Mutations in a helical minibinder against the histidine face of a plant phosphotransfer protein

The most distinctive residue of this site is a histidine, the one that gives the target its name. The target is a histidine-containing phosphotransfer protein from Brassiceae, a family of proteins that relay phosphate groups through such a histidine in plant signaling. The binder is a 90-residue minibinder. Nothing here rests on a binding measurement: structures and outcomes alike are computed.

Target sequence: MDAHVAQLQMQYRNYILSLYQQGFLDDQFTELKSLQDDGSPDFVAEVLSLFFDDCVKLVGNMARALDQTGTVDFSQVGANVHQLKGSSSSVGAKRVKGLCINFKELCEAKNYEGCVRCLQQVDIEYKTLKAKLQDMFNLEKQIVQAGGIVPQVDIN

Starting binder sequence: DDEEELEATMLALALLIEFMADFIREIKASGGGGGDDEEVYKPMYRLLIQMFMEVMYLLMEEASDEEDKEELREMLEEAKELLKELKKLQ

The predicted pose of the binder on its target:
């Protein structure tokens, strides 16, 4: 039975490393994880939940602003992108942050078609990240249910 | 100028965190809201996490002065402690 916990822990370590290797997460996610302790065991999950709620809200607001008939308010779209960049940076969502940096430039240039394409990419990337992190939390749950402890993963 | 904008933002966040701290202390002093105020606790918890994320963003991306960084680190610890206190009230 200890071998089952060790197998799950190895799967978890490999999964976390793959998220960094593929660029889904950066070192800020490591910092976020380090703030979780026994007094706040759900801290990371709760921060990520609010991050994804923000993604839904901000992407929706930008989609509506870009879909308006008449003049697009690129200043409002840029403000939403700036907020999303901040949230992404805070949780270590590296791919989403990178898209936001590019998106800000497109807003400044008033490049409507570029903004629409970049927003579609943002929508895909945050949803992909959410699914990846749900799989991470499912592995953590399996480790705990098997009587193990979720290990810290040393990225370097 | 950019430094003045950063420090004004830091002041606003610090005042909001102190306001939240005062509010949580008042709830605890009145015997706790029990479960009937979940509609109040959820928005408060969400707001505290948003303030925590904003302080973290400023620490990582905007602050360059060590005094500002140390103040932001203190604000992170304050926000984290308030999140723990609010979680206990649920």

The histidine is His82 of the target. Around it lie a greasy patch (Leu32, Leu35, Phe43, Val47, Leu50, Phe51), a run of small residues from Gly86 to Ser90, the basic Lys85 and Lys97, and the acidic Asp37, Asp42, Glu46, Asp53 and Asp54. The binder meets this surface with its helices 2 and 3. Each trial below mutates the best design so far, called the parent.

Trial 1 puts isoleucine in place of Met60 and phenylalanine in place of Leu83. In the starting design, Met60 on helix 2 lies against target Gln28, and Leu83 on helix 3 against target Phe43. Predicted binding of the target by this binder after the two mutations remains comparable, so the parent stays as it is. Ile60 keeps Gln28, while Phe83 spreads over Ser40, Phe43 and Glu46. Binder Tyr45 loses its contact with Glu46, which may offset the wider aromatic contact.

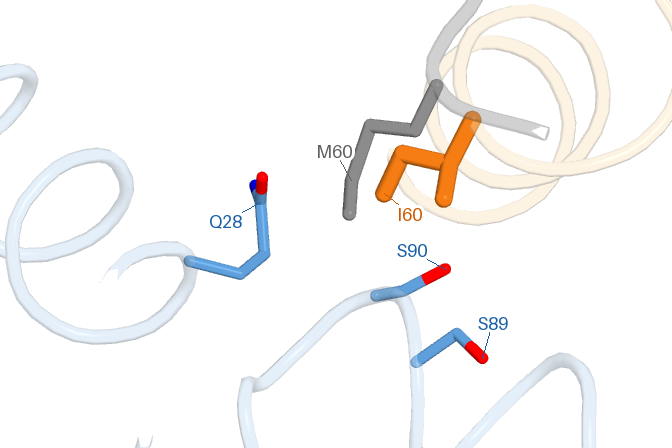
Close-up of isoleucine in place of Met60, with the old side chain in gray, the new one in orange and target residues Gln28, Ser89 and Ser90 in blue. These views use one predicted model apiece and draw its polar contacts as dashes; some don't hold up in repeat predictions, and the text doesn't count them.

Trial 2 puts alanine in place of Met56 and histidine in place of Lys80. Met56 touches target Gln28. The Lys80 side chain hydrogen-bonds to the backbone of Leu35, lies against that residue and forms a salt bridge with Asp37. The modelled interaction made by this double variant gains strength over the parent, and both mutations are carried forward. His80 keeps the bond to Leu35, gives up Asp37, and adds Phe43 and a hydrogen bond to Ser40; Ala56 now meets Ser90. An aromatic ring that can also hydrogen-bond plausibly suits this mixed spot, though the pair is not separated.

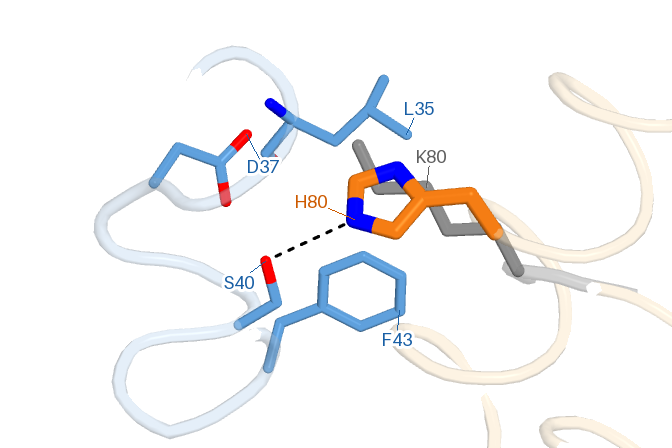
Close-up of histidine in place of Lys80, with target residues Leu35, Asp37, Ser40 and Phe43.

Trial 3 puts glutamate in place of Met53 and glycine in place of Ala56. In the parent, Met53 sits among target Val47, Leu50, Phe51 and Ser87, and Ala56 touches Ser90. Basically, the pair is predicted to push binding sharply downward, and the parent is kept. The model finds no reliable placement for the variant, so there are no new contacts to read. A likely reason is the charge of Glu53, which has no partner among greasy neighbors, but the share of Gly56 is unknown.

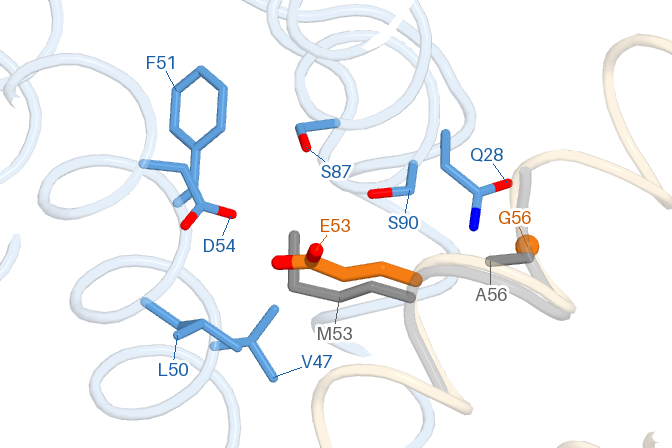
Close-up of glutamate in place of Met53 and glycine in place of Ala56, with target residues Gln28, Val47, Leu50, Phe51, Asp54, Ser87 and Ser90.

Trial 4 puts alanine in place of Met60, which covers Gln28, and aspartate in place of Lys87, which forms a salt bridge with target Glu46 from helix 3. Computationally, the binder carrying both mutations binds far less favorably than the parent, which stays. Again no trustworthy pose results. Asp87 would set a negative charge near the acidic Glu46, so repulsion is a reasonable inference; what Ala60 adds cannot be told.

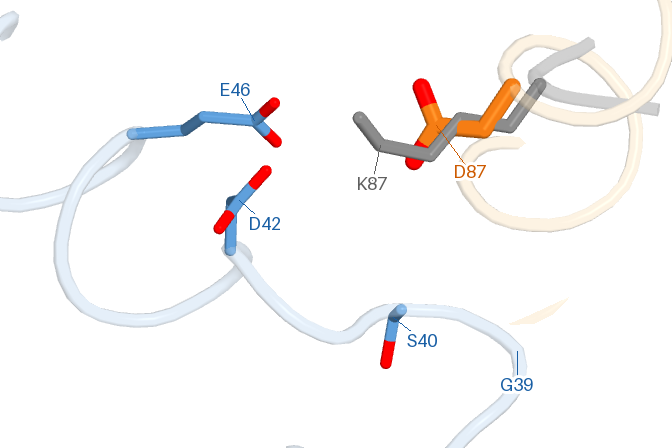
Close-up of aspartate in place of Lys87, the variant laid onto the earlier design's pose, with target residues Gly39, Ser40, Asp42 and Glu46.

Trial 5 combines four mutations: lysine in place of Phe52, glutamate in place of Ala56, asparagine in place of Glu61 and methionine in place of Leu83. Phe52 fills the space between target Leu32, Leu35 and Phe43. Glu61 forms salt bridges with Lys85 and Lys97 and a hydrogen bond to Ser89. Ala56 and Leu83 touch Ser90 and Phe43. Binding-wise, the quadruple variant is predicted to be severely impaired, and the parent remains. The complex is not placed with any certainty. A charge at position 52 and the loss of one at position 61 both mismatch their surroundings, but no single mutation can be blamed.

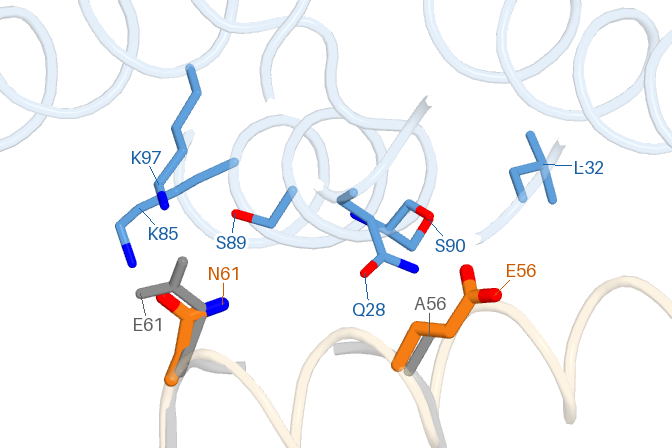
Close-up of glutamate in place of Ala56 and asparagine in place of Glu61, the variant laid onto the earlier design's pose, with target residues Gln28, Leu32, Lys85, Ser89, Ser90 and Lys97.

Trial 6 tests position 61 alone, with tyrosine in place of the Glu61 that pairs with Lys85 and Lys97. With this mutation, the predicted affinity of the binder for the target falls, and the parent is kept. The binder takes up a different pose, in which Tyr61 lies against Val47, Leu50, Phe51, Ser87 and Val91 and hydrogen-bonds to the backbone of Ser87. These contacts are numerous, yet they seem not to repay the lost charge pairing.

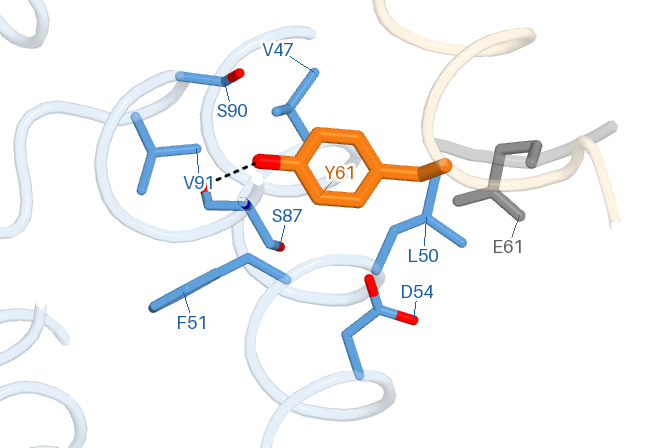
Close-up of tyrosine in place of Glu61, the old binder laid onto the new pose, with target residues Val47, Leu50, Phe51, Asp54, Ser87, Ser90 and Val91.

Trial 7 puts asparagine in place of Phe52, glutamine in place of Ala56, threonine in place of Glu61 and histidine in place of Lys84. The first three residues hold the contacts already described; Lys84, on helix 3, forms a salt bridge with target Asp37 and touches Gly39 and Ser40. Predicted binding of the target by this binder after the four mutations deteriorates greatly, and the parent stands. No firm pose is obtained. Polar Asn52 is a poor match for a greasy pocket, and Thr61 carries no charge for the lysines, though the contributions remain entangled.

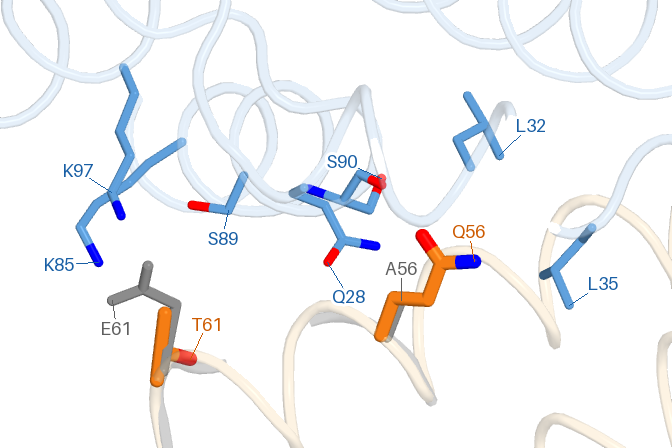
Close-up of glutamine in place of Ala56 and threonine in place of Glu61, the variant laid onto the earlier design's pose, with target residues Gln28, Leu32, Leu35, Lys85, Ser89, Ser90 and Lys97.

Trial 8 puts tyrosine in place of Phe52, glutamate in place of Met53, leucine in place of Glu61 and phenylalanine in place of His80. His80 still bonds to the backbone of Leu35 and to Ser40. The modelled interaction made by this variant loses a great deal of strength against the parent, which is retained. The binder has no settled position on the target. Glu53 returns a charge to the greasy patch, while Leu61 and Phe80 cannot replace the polar contacts of the old side chains; which matters most is open.

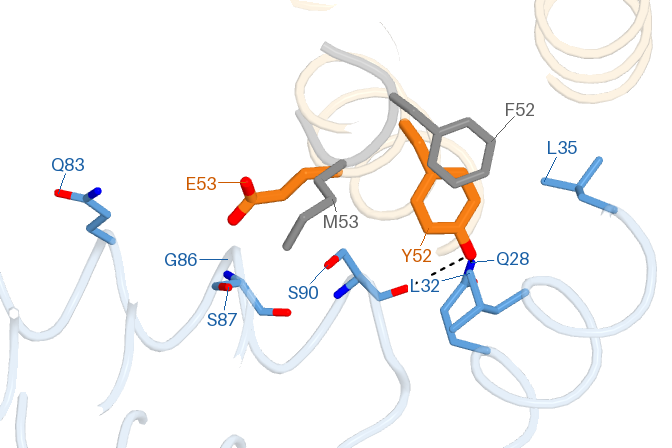
Close-up of tyrosine in place of Phe52 and glutamate in place of Met53, with target residues Gln28, Leu32, Leu35, Gln83, Gly86, Ser87 and Ser90.

Trial 9 is a single mutation, alanine in place of Ile49, which lies on helix 2 against target Glu46, Val47 and Leu50. Basically, it is predicted to push binding downward, and the parent is kept. Ala49 retains only a marginal touch on Leu50, and the neighboring binder Gln50 loses Leu50 as well. The likely reason is lost greasy bulk that nothing else in this parent replaces.

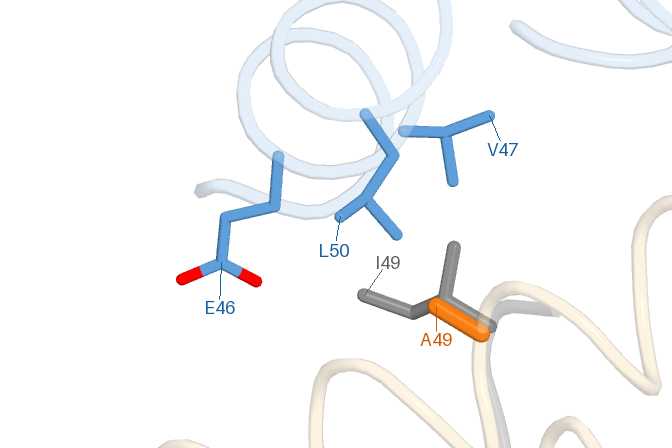
Close-up of alanine in place of Ile49, with target residues Glu46, Val47 and Leu50.

Trial 10 puts arginine in place of Gln50, whose only contact is target Leu50. Computationally, the binder carrying this mutation binds favorably compared with the parent, and Arg50 is carried forward. It keeps Leu50 and adds a salt bridge with Asp54, while Glu61 loses its link to Lys85. Opposite charges at Asp54 probably account for the gain.

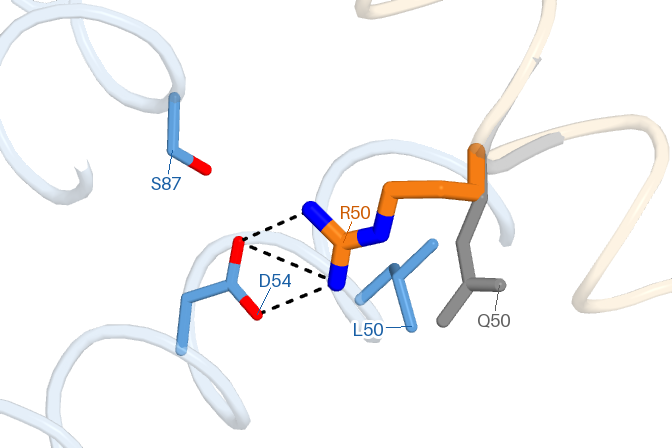
Close-up of arginine in place of Gln50, with target residues Leu50, Asp54 and Ser87.

Trial 11 puts alanine in place of Val40, alanine in place of Ile49, tryptophan in place of Phe52 and isoleucine in place of Tyr57. Val40 has no steady contact with the target, and Tyr57 lies against Gly86. Binding-wise, the quadruple variant is predicted to be improved, and all four mutations are carried forward. Trp52 keeps Leu32, Leu35 and Phe43 and adds Val47; Ile57 adds Ser87; Ala49 still meets Glu46. Binder Arg46 gains a salt bridge with Glu46 and a hydrogen bond to Ser49, while some contacts with Ser90 and Ser40 disappear. The larger aromatic ring plausibly helps, but the credit is shared. Alanine at position 49, predicted to be harmful alone in an earlier parent, is accepted in this company.

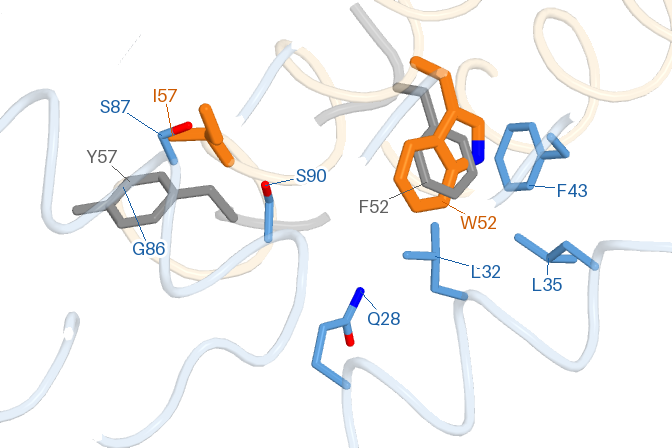
Close-up of tryptophan in place of Phe52 and isoleucine in place of Tyr57, with target residues Gln28, Leu32, Leu35, Phe43, Gly86, Ser87 and Ser90.

Trial 12 puts phenylalanine in place of Arg50, which touches Leu50 and pairs with Asp54. With this mutation, the predicted affinity of the binder for the target falls steeply, and the parent stays. Phe50 still covers Leu50 but has no charge to offer Asp54. That loss is the likely cause, although the contacts alone hardly explain so large a drop.

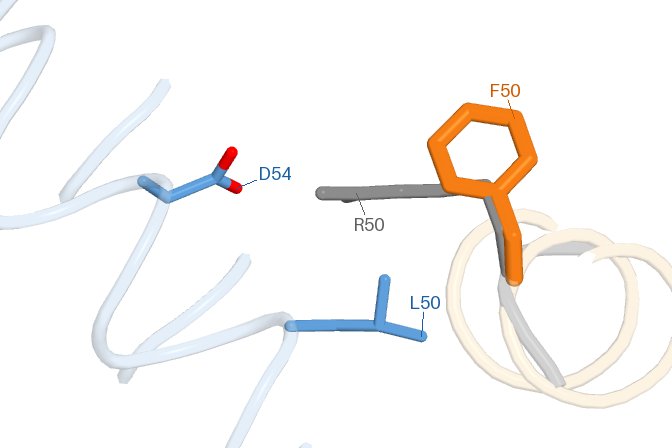
Close-up of phenylalanine in place of Arg50, with target residues Leu50 and Asp54.

Trial 13 puts phenylalanine in place of Tyr45, glycine in place of Ala49, and aspartate in place of both Glu61 and Glu62. Tyr45 and Ala49 touch target Glu46, Glu61 pairs with the two lysines, and Glu62 hydrogen-bonds to His82. Predicted binding of the target by this binder after these mutations deteriorates, and the parent is kept. Phe45 widens its contact to Asp42, Phe43 and Glu46, but Gly49 makes only faint contacts, and neither aspartate holds a steady one. Aspartate has the same charge on a shorter side chain, so it may simply fall short.

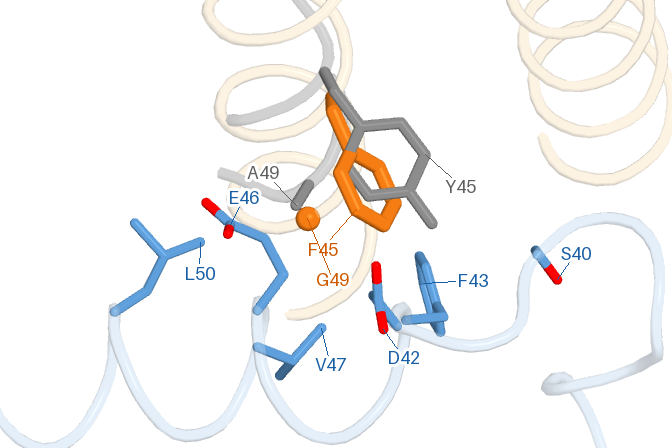
Close-up of phenylalanine in place of Tyr45 and glycine in place of Ala49, with target residues Ser40, Asp42, Phe43, Glu46, Val47 and Leu50.

Trial 14 puts leucine in place of Met60, which now lies against Gln28 and Ser89. The modelled interaction made by this variant keeps the strength of the parent, which is left unchanged. Leu60 holds Gln28 but not Ser89. The two side chains are similar in size and greasiness, which probably explains the small effect.

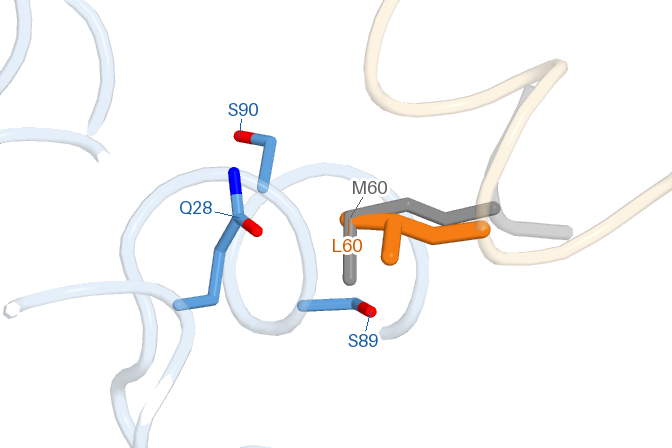
Close-up of leucine in place of Met60, with target residues Gln28, Ser89 and Ser90.

Trial 15 puts glutamine in place of Glu85, a helix 3 residue with no steady contact with the target. Basically, this mutation is predicted to push binding nowhere, and the parent stays. Gln85 makes no steady contact either, so the lost charge has no evident partner to miss it.

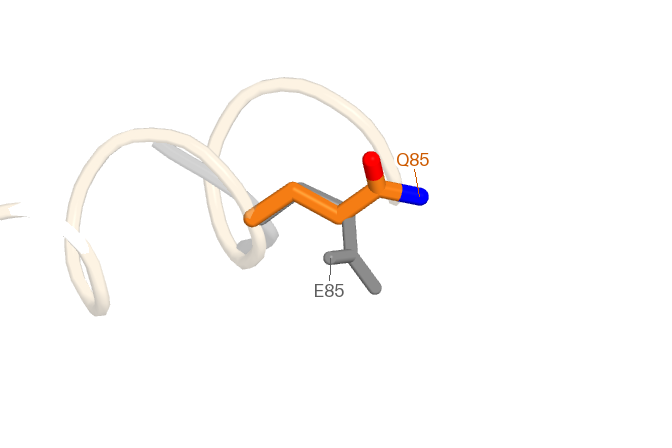
Close-up of glutamine in place of Glu85, where no target residue is close enough to be drawn.

The best design overall is therefore the one from trial 11, predicted to bind far better than the start. It carries Ala40, Ala49, Arg50, Trp52, Ala56, Ile57 and His80.

Final binder sequence: DDEEELEATMLALALLIEFMADFIREIKASGGGGGDDEEAYKPMYRLLARMWMEVAILLMEEASDEEDKEELREMLEEAHELLKELKKLQ

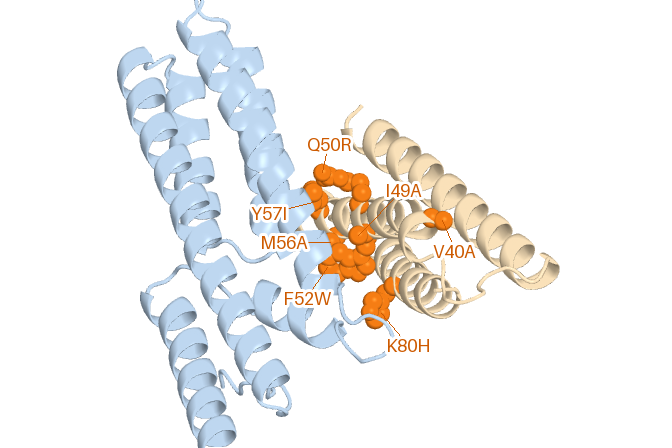
The whole final complex, with the target in pale blue, the binder in pale orange and the side chains that differ from the start as orange spheres.

Taken together, the predictions favor a binder that matches both the grease and the charges of this site. Position 50 gives the clearest lesson: arginine, facing Asp54, is preferred over both glutamine and phenylalanine in single mutations. Position 61 wants glutamate for Lys85 and Lys97; tyrosine alone weakens predicted binding, and asparagine, threonine, leucine and aspartate appear only in losing combinations. Position 52 favors a large aromatic side chain against Leu32, Leu35 and Phe43, with tryptophan in the best design, while lysine, asparagine and tyrosine occur only in groups that fail. Position 53 suits methionine, and glutamate there is best avoided, though it was never tested alone. At position 60, methionine and leucine serve equally well. On helix 3, His80 beside Leu35 and Phe43, Lys84 facing Asp37 and Lys87 facing the acidic Asp42 and Glu46 look worth keeping, though none was tested alone. Position 49 depends on its surroundings, and position 85 appears free to vary. Above all, the predictions advise against placing unpaired charge in the greasy patch or removing a charge that already has its partner.